# Designing a minibinder against a Burkholderiaceae two-component transcriptional regulator

The binder covers a largely helical surface of its target, a two-component transcriptional regulator from Burkholderiaceae. Nonpolar side chains fill the middle of this surface, glutamates line its edge, and a loop carrying proline and phenylalanine runs alongside.

Target sequence: MIRVRLVDDEPAIVEVLGLALTENGLKVRIASNGVRALDPVAQWRPDVVLSDWMMPLMDGGALARTLKSAPELAAIPIFITSALHPAGNLPIDEFLQKPFGVSQLLRLIQRHTLRRAAASRCGRVNREGK

Starting binder, 64 residues: QSVEERYRETLKRLFEEADGSPGGLSKFSDDDLDMLFEVLLSTKNKEIREEIAKIMKKIIRSRN

All structures and outcomes here come from computational prediction, not laboratory measurement.

The binder meets the target through its second and third helices. Each variant is built on and compared with the reference, meaning the best design so far, beginning with the starting binder.

## L41F

L41F is predicted to destabilize the complex. In binder helix 2, Leu41 rests against target Ile13, Lys98, Pro99 and Phe100, and phenylalanine reaches the same partners. Nearby, binder Phe37 loses target Phe100 and Gly101 while gaining Ala20, suggesting that the added ring displaces its neighbor. Leucine stays.

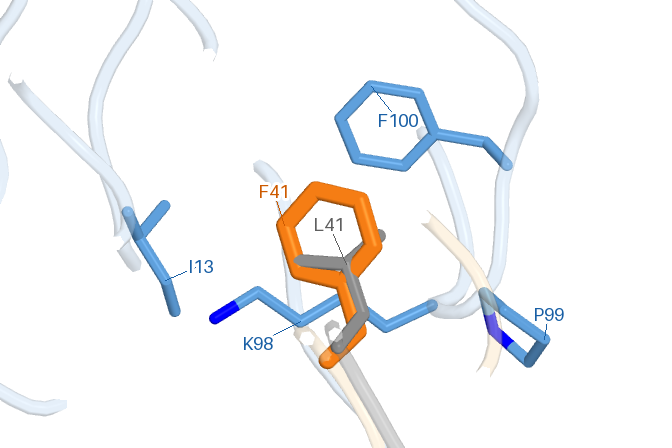
L41F beside target Ile13, Lys98, Pro99 and Phe100, with the old side chain gray, the new one orange and target residues blue. Throughout, dashed lines are the polar contacts of just the one model drawn; a bond that most other predictions lack is treated as absent in the text.

## R63S

R63S underperforms in silico and is dropped. Neither arginine nor serine makes a consistent target contact from this spot at the end of binder helix 3. Binder Asp34 loses some contact with target Ser103, but that distant change offers no clear explanation.

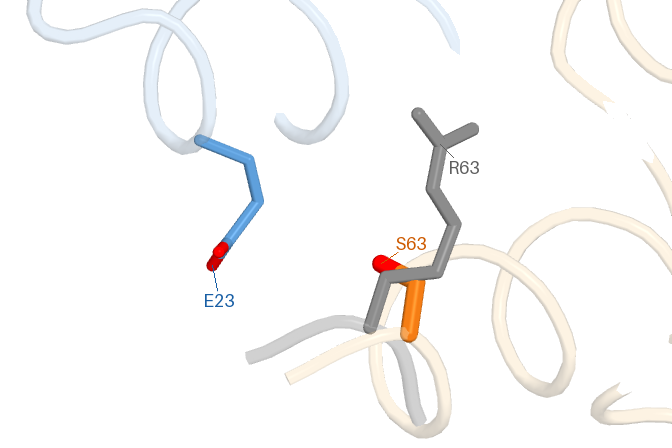
R63S near target Glu23.

## D34L + L41R

The calculation strongly disfavors D34L + L41R, and neither is kept. In the reference, binder Asp34 hydrogen-bonds to the target's Ser103 side chain and the backbone of Val102 and Ser103. Leucine cannot make those bonds, and arginine at 41 brings charge to a mostly nonpolar patch. Either could be responsible, since the variant cannot be reliably placed on the target.

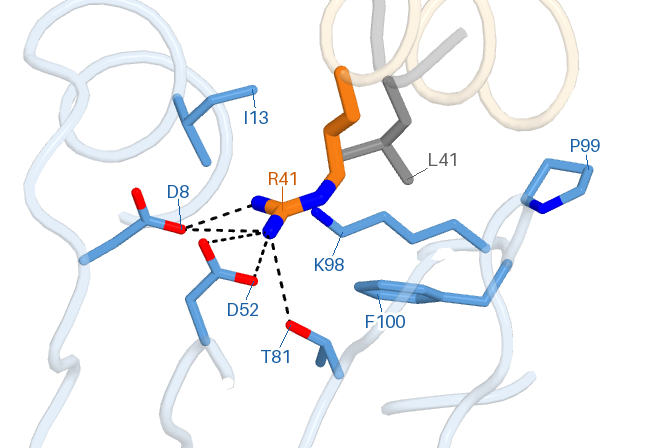
L41R with target residues including Ile13, Lys98, Pro99 and Phe100.

## R49K

R49K is level with the reference by the score. Lysine preserves the salt bridge to target Glu10 and the contact with Ala12, so either positive side chain appears to serve at this site in binder helix 3. Arginine remains.

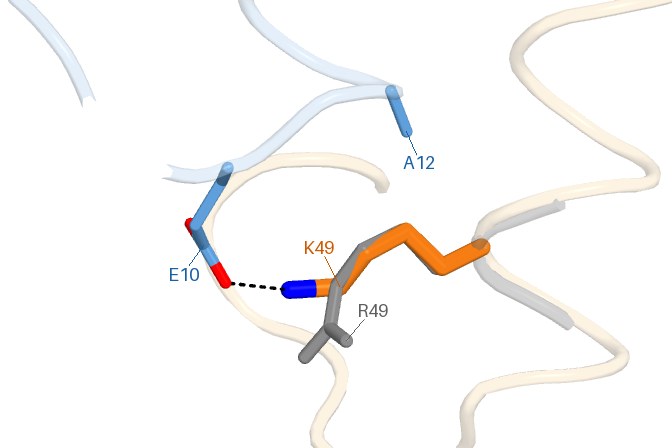
R49K beside target Glu10 and Ala12.

## F37W + R49H

The F37W + R49H variant is expected to be a much weaker binder and is discarded. Tryptophan keeps the partners of binder Phe37, adding target Ile13 and a hydrogen bond to the Phe100 backbone. However, binder Asp34 loses its bonds to the target backbone, and histidine lacks the salt bridge to target Glu10. Crowding by the larger ring, the lost charge pair, or both may outweigh the additions.

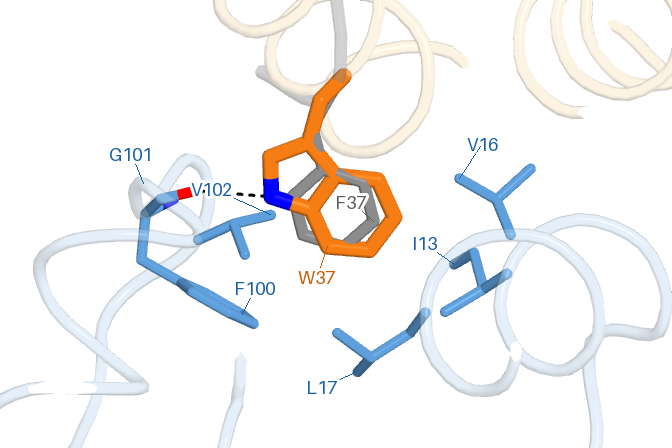
F37W among target Ile13, Val16, Leu17, Phe100, Gly101 and Val102.

## F37R

F37R is far inferior by the score. Binder Phe37 normally lies against target Val16, Leu17, Phe100, Gly101 and Val102, whereas arginine yields no dependable bound arrangement. Burying a charge in this hydrophobic center is probably too costly. Phenylalanine is retained.

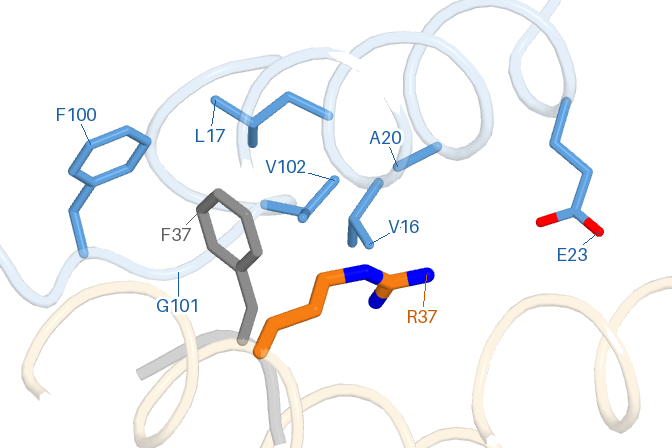
F37R with target residues including Val16, Leu17, Phe100 and Val102.

## F37L

F37L is disfavored by the calculation and set aside. Leucine still touches target Leu17, Gly101 and Val102, but misses Val16 and Phe100. Being hydrophobic seems insufficient here without the ring's reach.

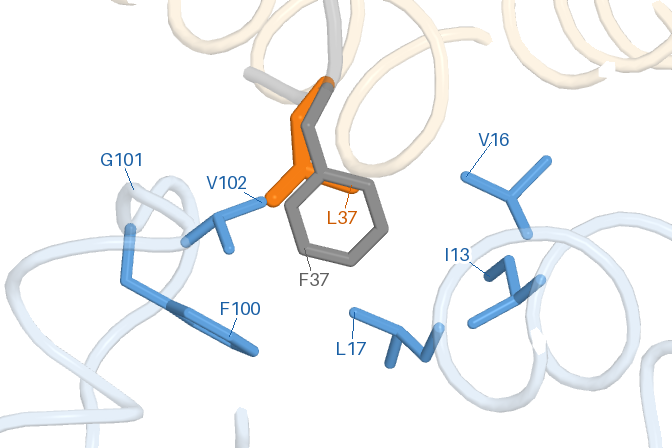
F37L among target Ile13, Val16, Leu17, Phe100, Gly101 and Val102.

## E38M + L41Q

E38M + L41Q is predicted to stabilize the complex and becomes the reference. Methionine contacts target Pro99 and Phe100 as glutamate did, but without placing a charge against their rings. Glutamine gives up leucine's contacts with target Ile13 and Lys98 and forms a hydrogen bond to the Phe100 backbone. Both changes plausibly suit a loop with nonpolar side chains and an accessible backbone, but their contributions cannot be separated.

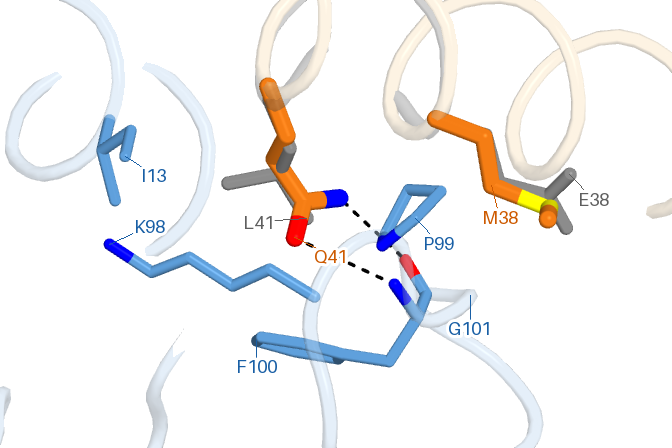
E38M + L41Q beside target Ile13 and the loop from Lys98 to Gly101.

## D30E

D30E makes no appreciable difference in silico. Binder Asp30 only grazes target Ser103, and the longer glutamate finds no lasting partner, as might be expected at the fringe of the site. Aspartate stays.

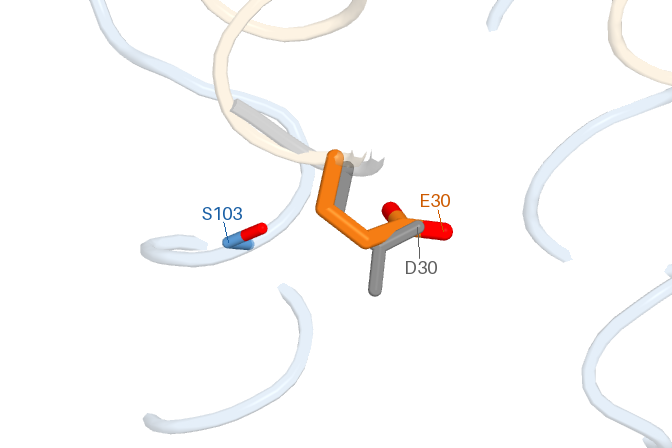
D30E near target Ser103.

## F37Y + A53K

With F37Y + A53K, the design is expected to be a weaker binder. Tyrosine loses target Val16. Lysine keeps alanine's contact with target Ala12, reaches Val16 and forms a salt bridge with Glu15, while binder Arg49 packs less closely against target Glu10 and Ala12. A hydroxyl in the hydrophobic center or a disturbed Arg49 could explain the result. Neither substitution is adopted.

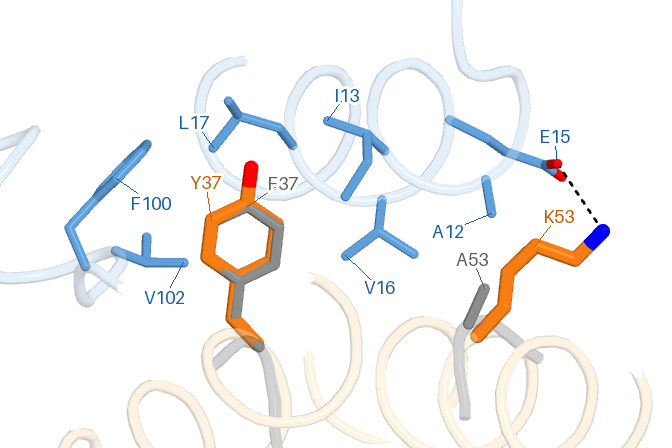
F37Y + A53K with target residues including Ala12, Glu15, Val16 and Phe100.

## N64M

N64M outperforms the reference in silico and is carried forward. The binder's terminal asparagine hydrogen-bonds to target Glu23, whereas methionine lies against both Glu23 and Leu19. Binder Arg63 also gains contact with target Glu23, and binder Leu40 with target Val16. Extending the nonpolar cover appears to be worth more than a hydrogen bond at the rim, where water competes.

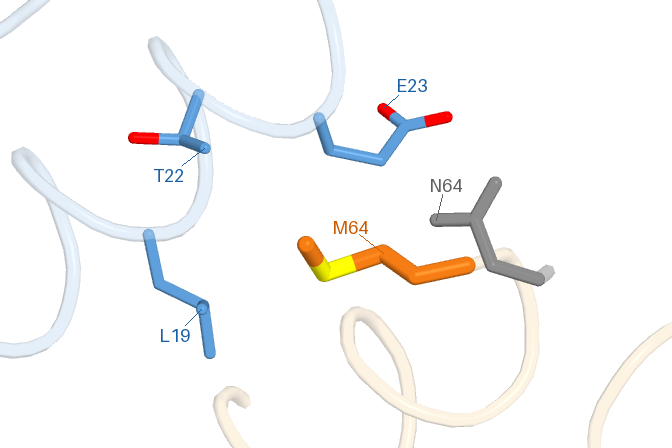
N64M beside target Leu19, Thr22 and Glu23.

## Q41W + R49Y

Q41W + R49Y is predicted to destabilize the complex greatly, so the reference stands. Tryptophan keeps the bond to the target's Phe100 backbone and adds Ile13 and Lys98, but binder Phe37 loses target Ile13 and Phe100. Tyrosine replaces the salt bridge to target Glu10 with a hydrogen bond. Crowding, as suspected for L41F, and the missing charge are both possible causes.

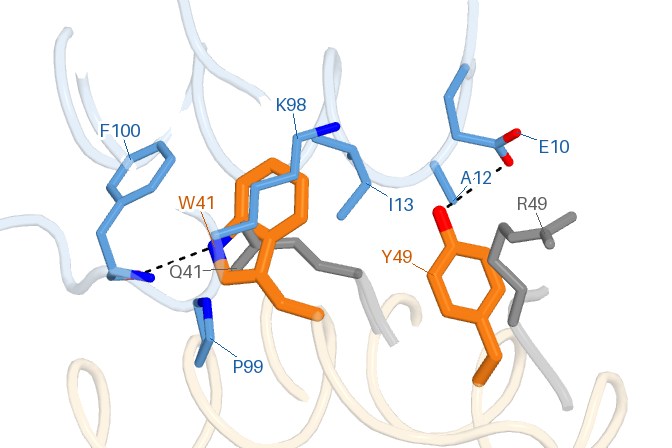
Q41W + R49Y with target Glu10, Ala12, Ile13, Lys98, Pro99 and Phe100.

## M64Y

By the score, M64Y is inferior. Tyrosine touches target Glu23 and hydrogen-bonds to its backbone but loses Leu19, supporting the idea that nonpolar contact matters more at this position. Methionine stays.

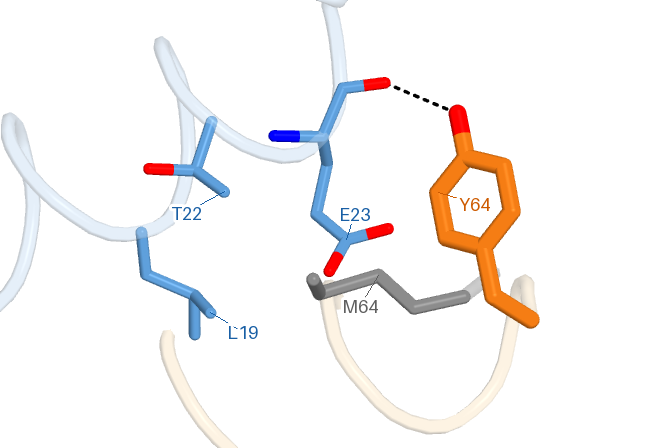
M64Y beside target Leu19, Thr22 and Glu23.

## K46P

The calculation is indifferent to K46P, which is not kept. Neither residue engages the target consistently. Proline is often tolerated at the start of a helix, which may apply here in binder helix 3.

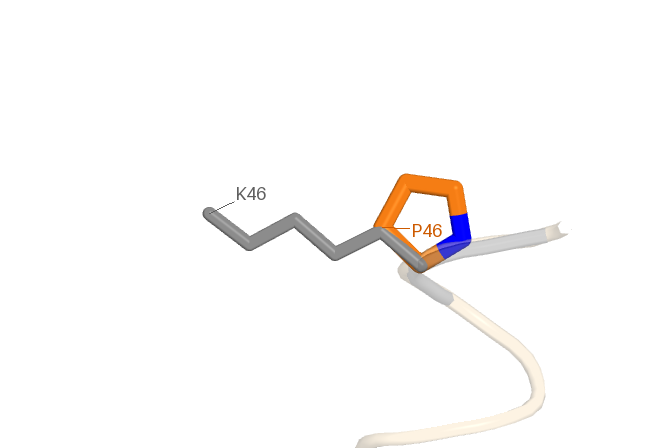
K46P, with no target residue close enough to draw.

## R63N

R63N underperforms in silico. Binder Arg63 now rests against target Glu23. Asparagine loses that contact, and binder Met64 slips off target Leu19. Arginine may help position the binder's end, although R63S was also disfavored before these contacts existed, so its charge or helix preference may be the broader reason. Arginine is retained.

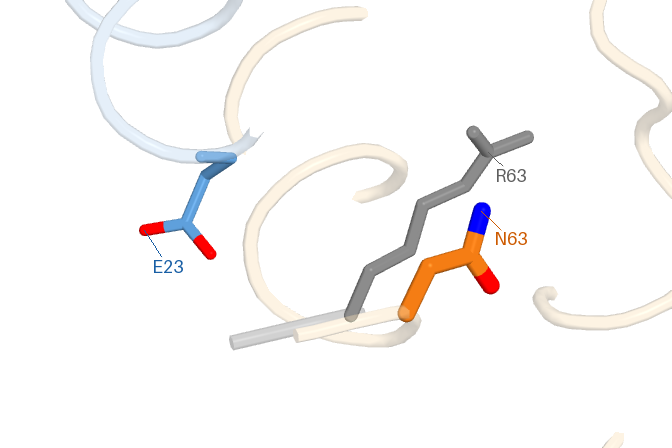
R63N near target Glu23.

## M35I + I55L

M35I + I55L leaves the predicted stability about the same. Neither binder position has a persistent target partner before or after, and both remain hydrophobic. The reference is unchanged.

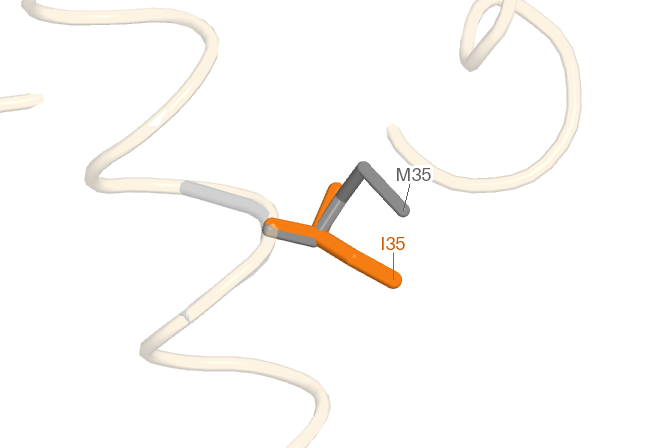
M35I, with no target residue within drawing range.

## E17I

E17I is favored by the calculation and joins the reference. The position lies in binder helix 1, where neither side chain holds a target contact. Elsewhere, binder Gln41 gains target Ile13, and binder Leu40 loses target Ala12. An indirect effect through the binder's fold is possible, but the contacts do not establish one.

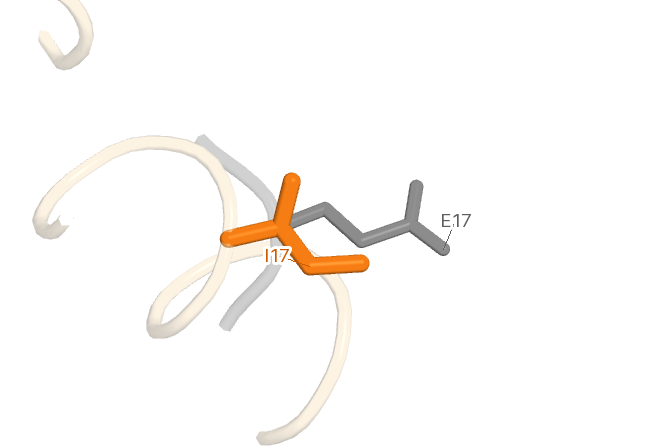
E17I, with no target residue near enough to show.

## I60V

I60V is expected to make a much weaker binder and is rejected. In binder helix 3, valine touches the same target residues as isoleucine: Leu19, Ala20 and Glu23. Farther away, binder Leu40 and Gln41 both lose target Ile13. The shorter side chain may fill the space less well and shift how the binder sits.

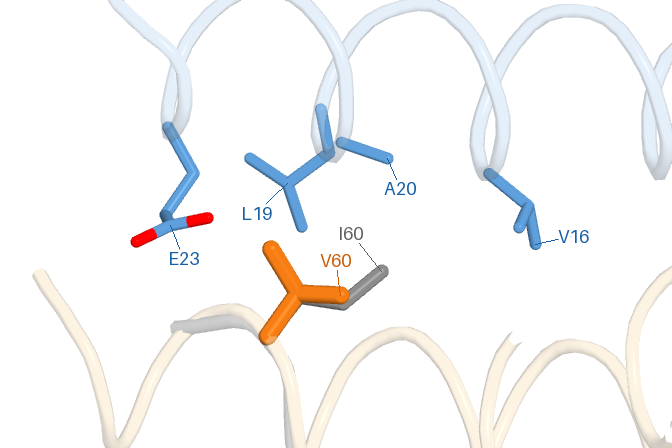
I60V among target Val16, Leu19, Ala20 and Glu23.

## R49D + M64V

R49D + M64V underperforms by a wide margin in silico, and both are dropped. Aspartate loses arginine's contacts with target Glu10 and Ala12 and may be repelled by the glutamate. Valine misses target Leu19 and only brushes Glu23. Both ends of the interface lose contacts together, so neither substitution can be singled out.

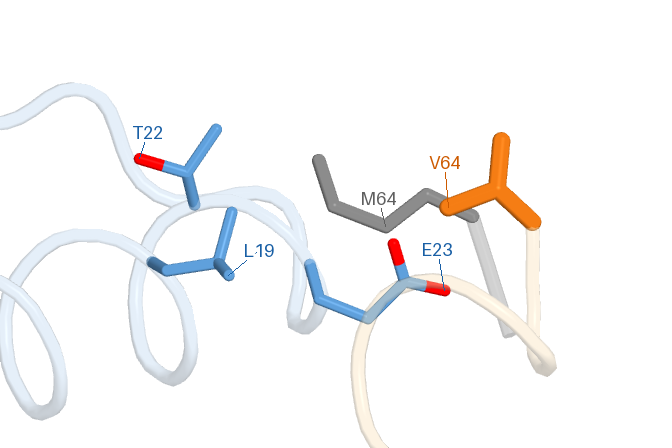
M64V beside target Leu19, Thr22 and Glu23.

## The final design

The best design carries E17I + E38M + L41Q + N64M. It is far superior to the starting binder by the score, and its interface is predicted with confidence.

Final sequence: QSVEERYRETLKRLFEIADGSPGGLSKFSDDDLDMLFMVLQSTKNKEIREEIAKIMKKIIRSRM

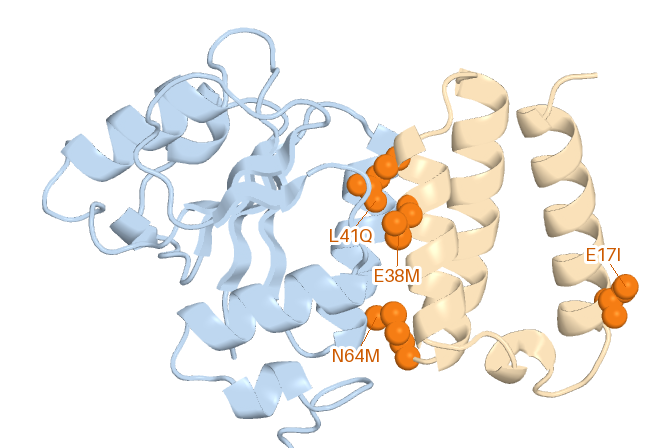
The final complex, with the target pale blue, the binder pale orange and side chains that differ from the start as orange spheres.

## What this target wants from a binder

The predictions favor a closely fitted hydrophobic center, with binder Phe37 against target Ile13, Val16, Leu17, Phe100 and Val102, and binder Ile60 against target Leu19 and Ala20. Along the target's Pro99 and Phe100, they favor the binder pair Met38 and Gln41, which combines nonpolar contact with a backbone hydrogen bond.

At the edges, the favored designs keep binder Asp34 for hydrogen bonds to target Val102 and Ser103, although it is never substituted alone. They also have a positive residue at 49 facing target Glu10, arginine at 63, and a flexible, nonpolar methionine at 64 reaching target Leu19. Away from the interface, isoleucine is preferred to glutamate at binder position 17.

The calculations argue against a smaller or positively charged residue at binder position 37, shortening 60 to valine, phenylalanine at 41, small polar residues at 63 and tyrosine at 64. Larger rings at 37, tryptophan or arginine at 41, and loss of the positive charge at 49 also look unfavorable, though that evidence comes only from paired substitutions. An added hydrogen bond or salt bridge is no assurance of a predicted gain when existing contacts are lost along the way.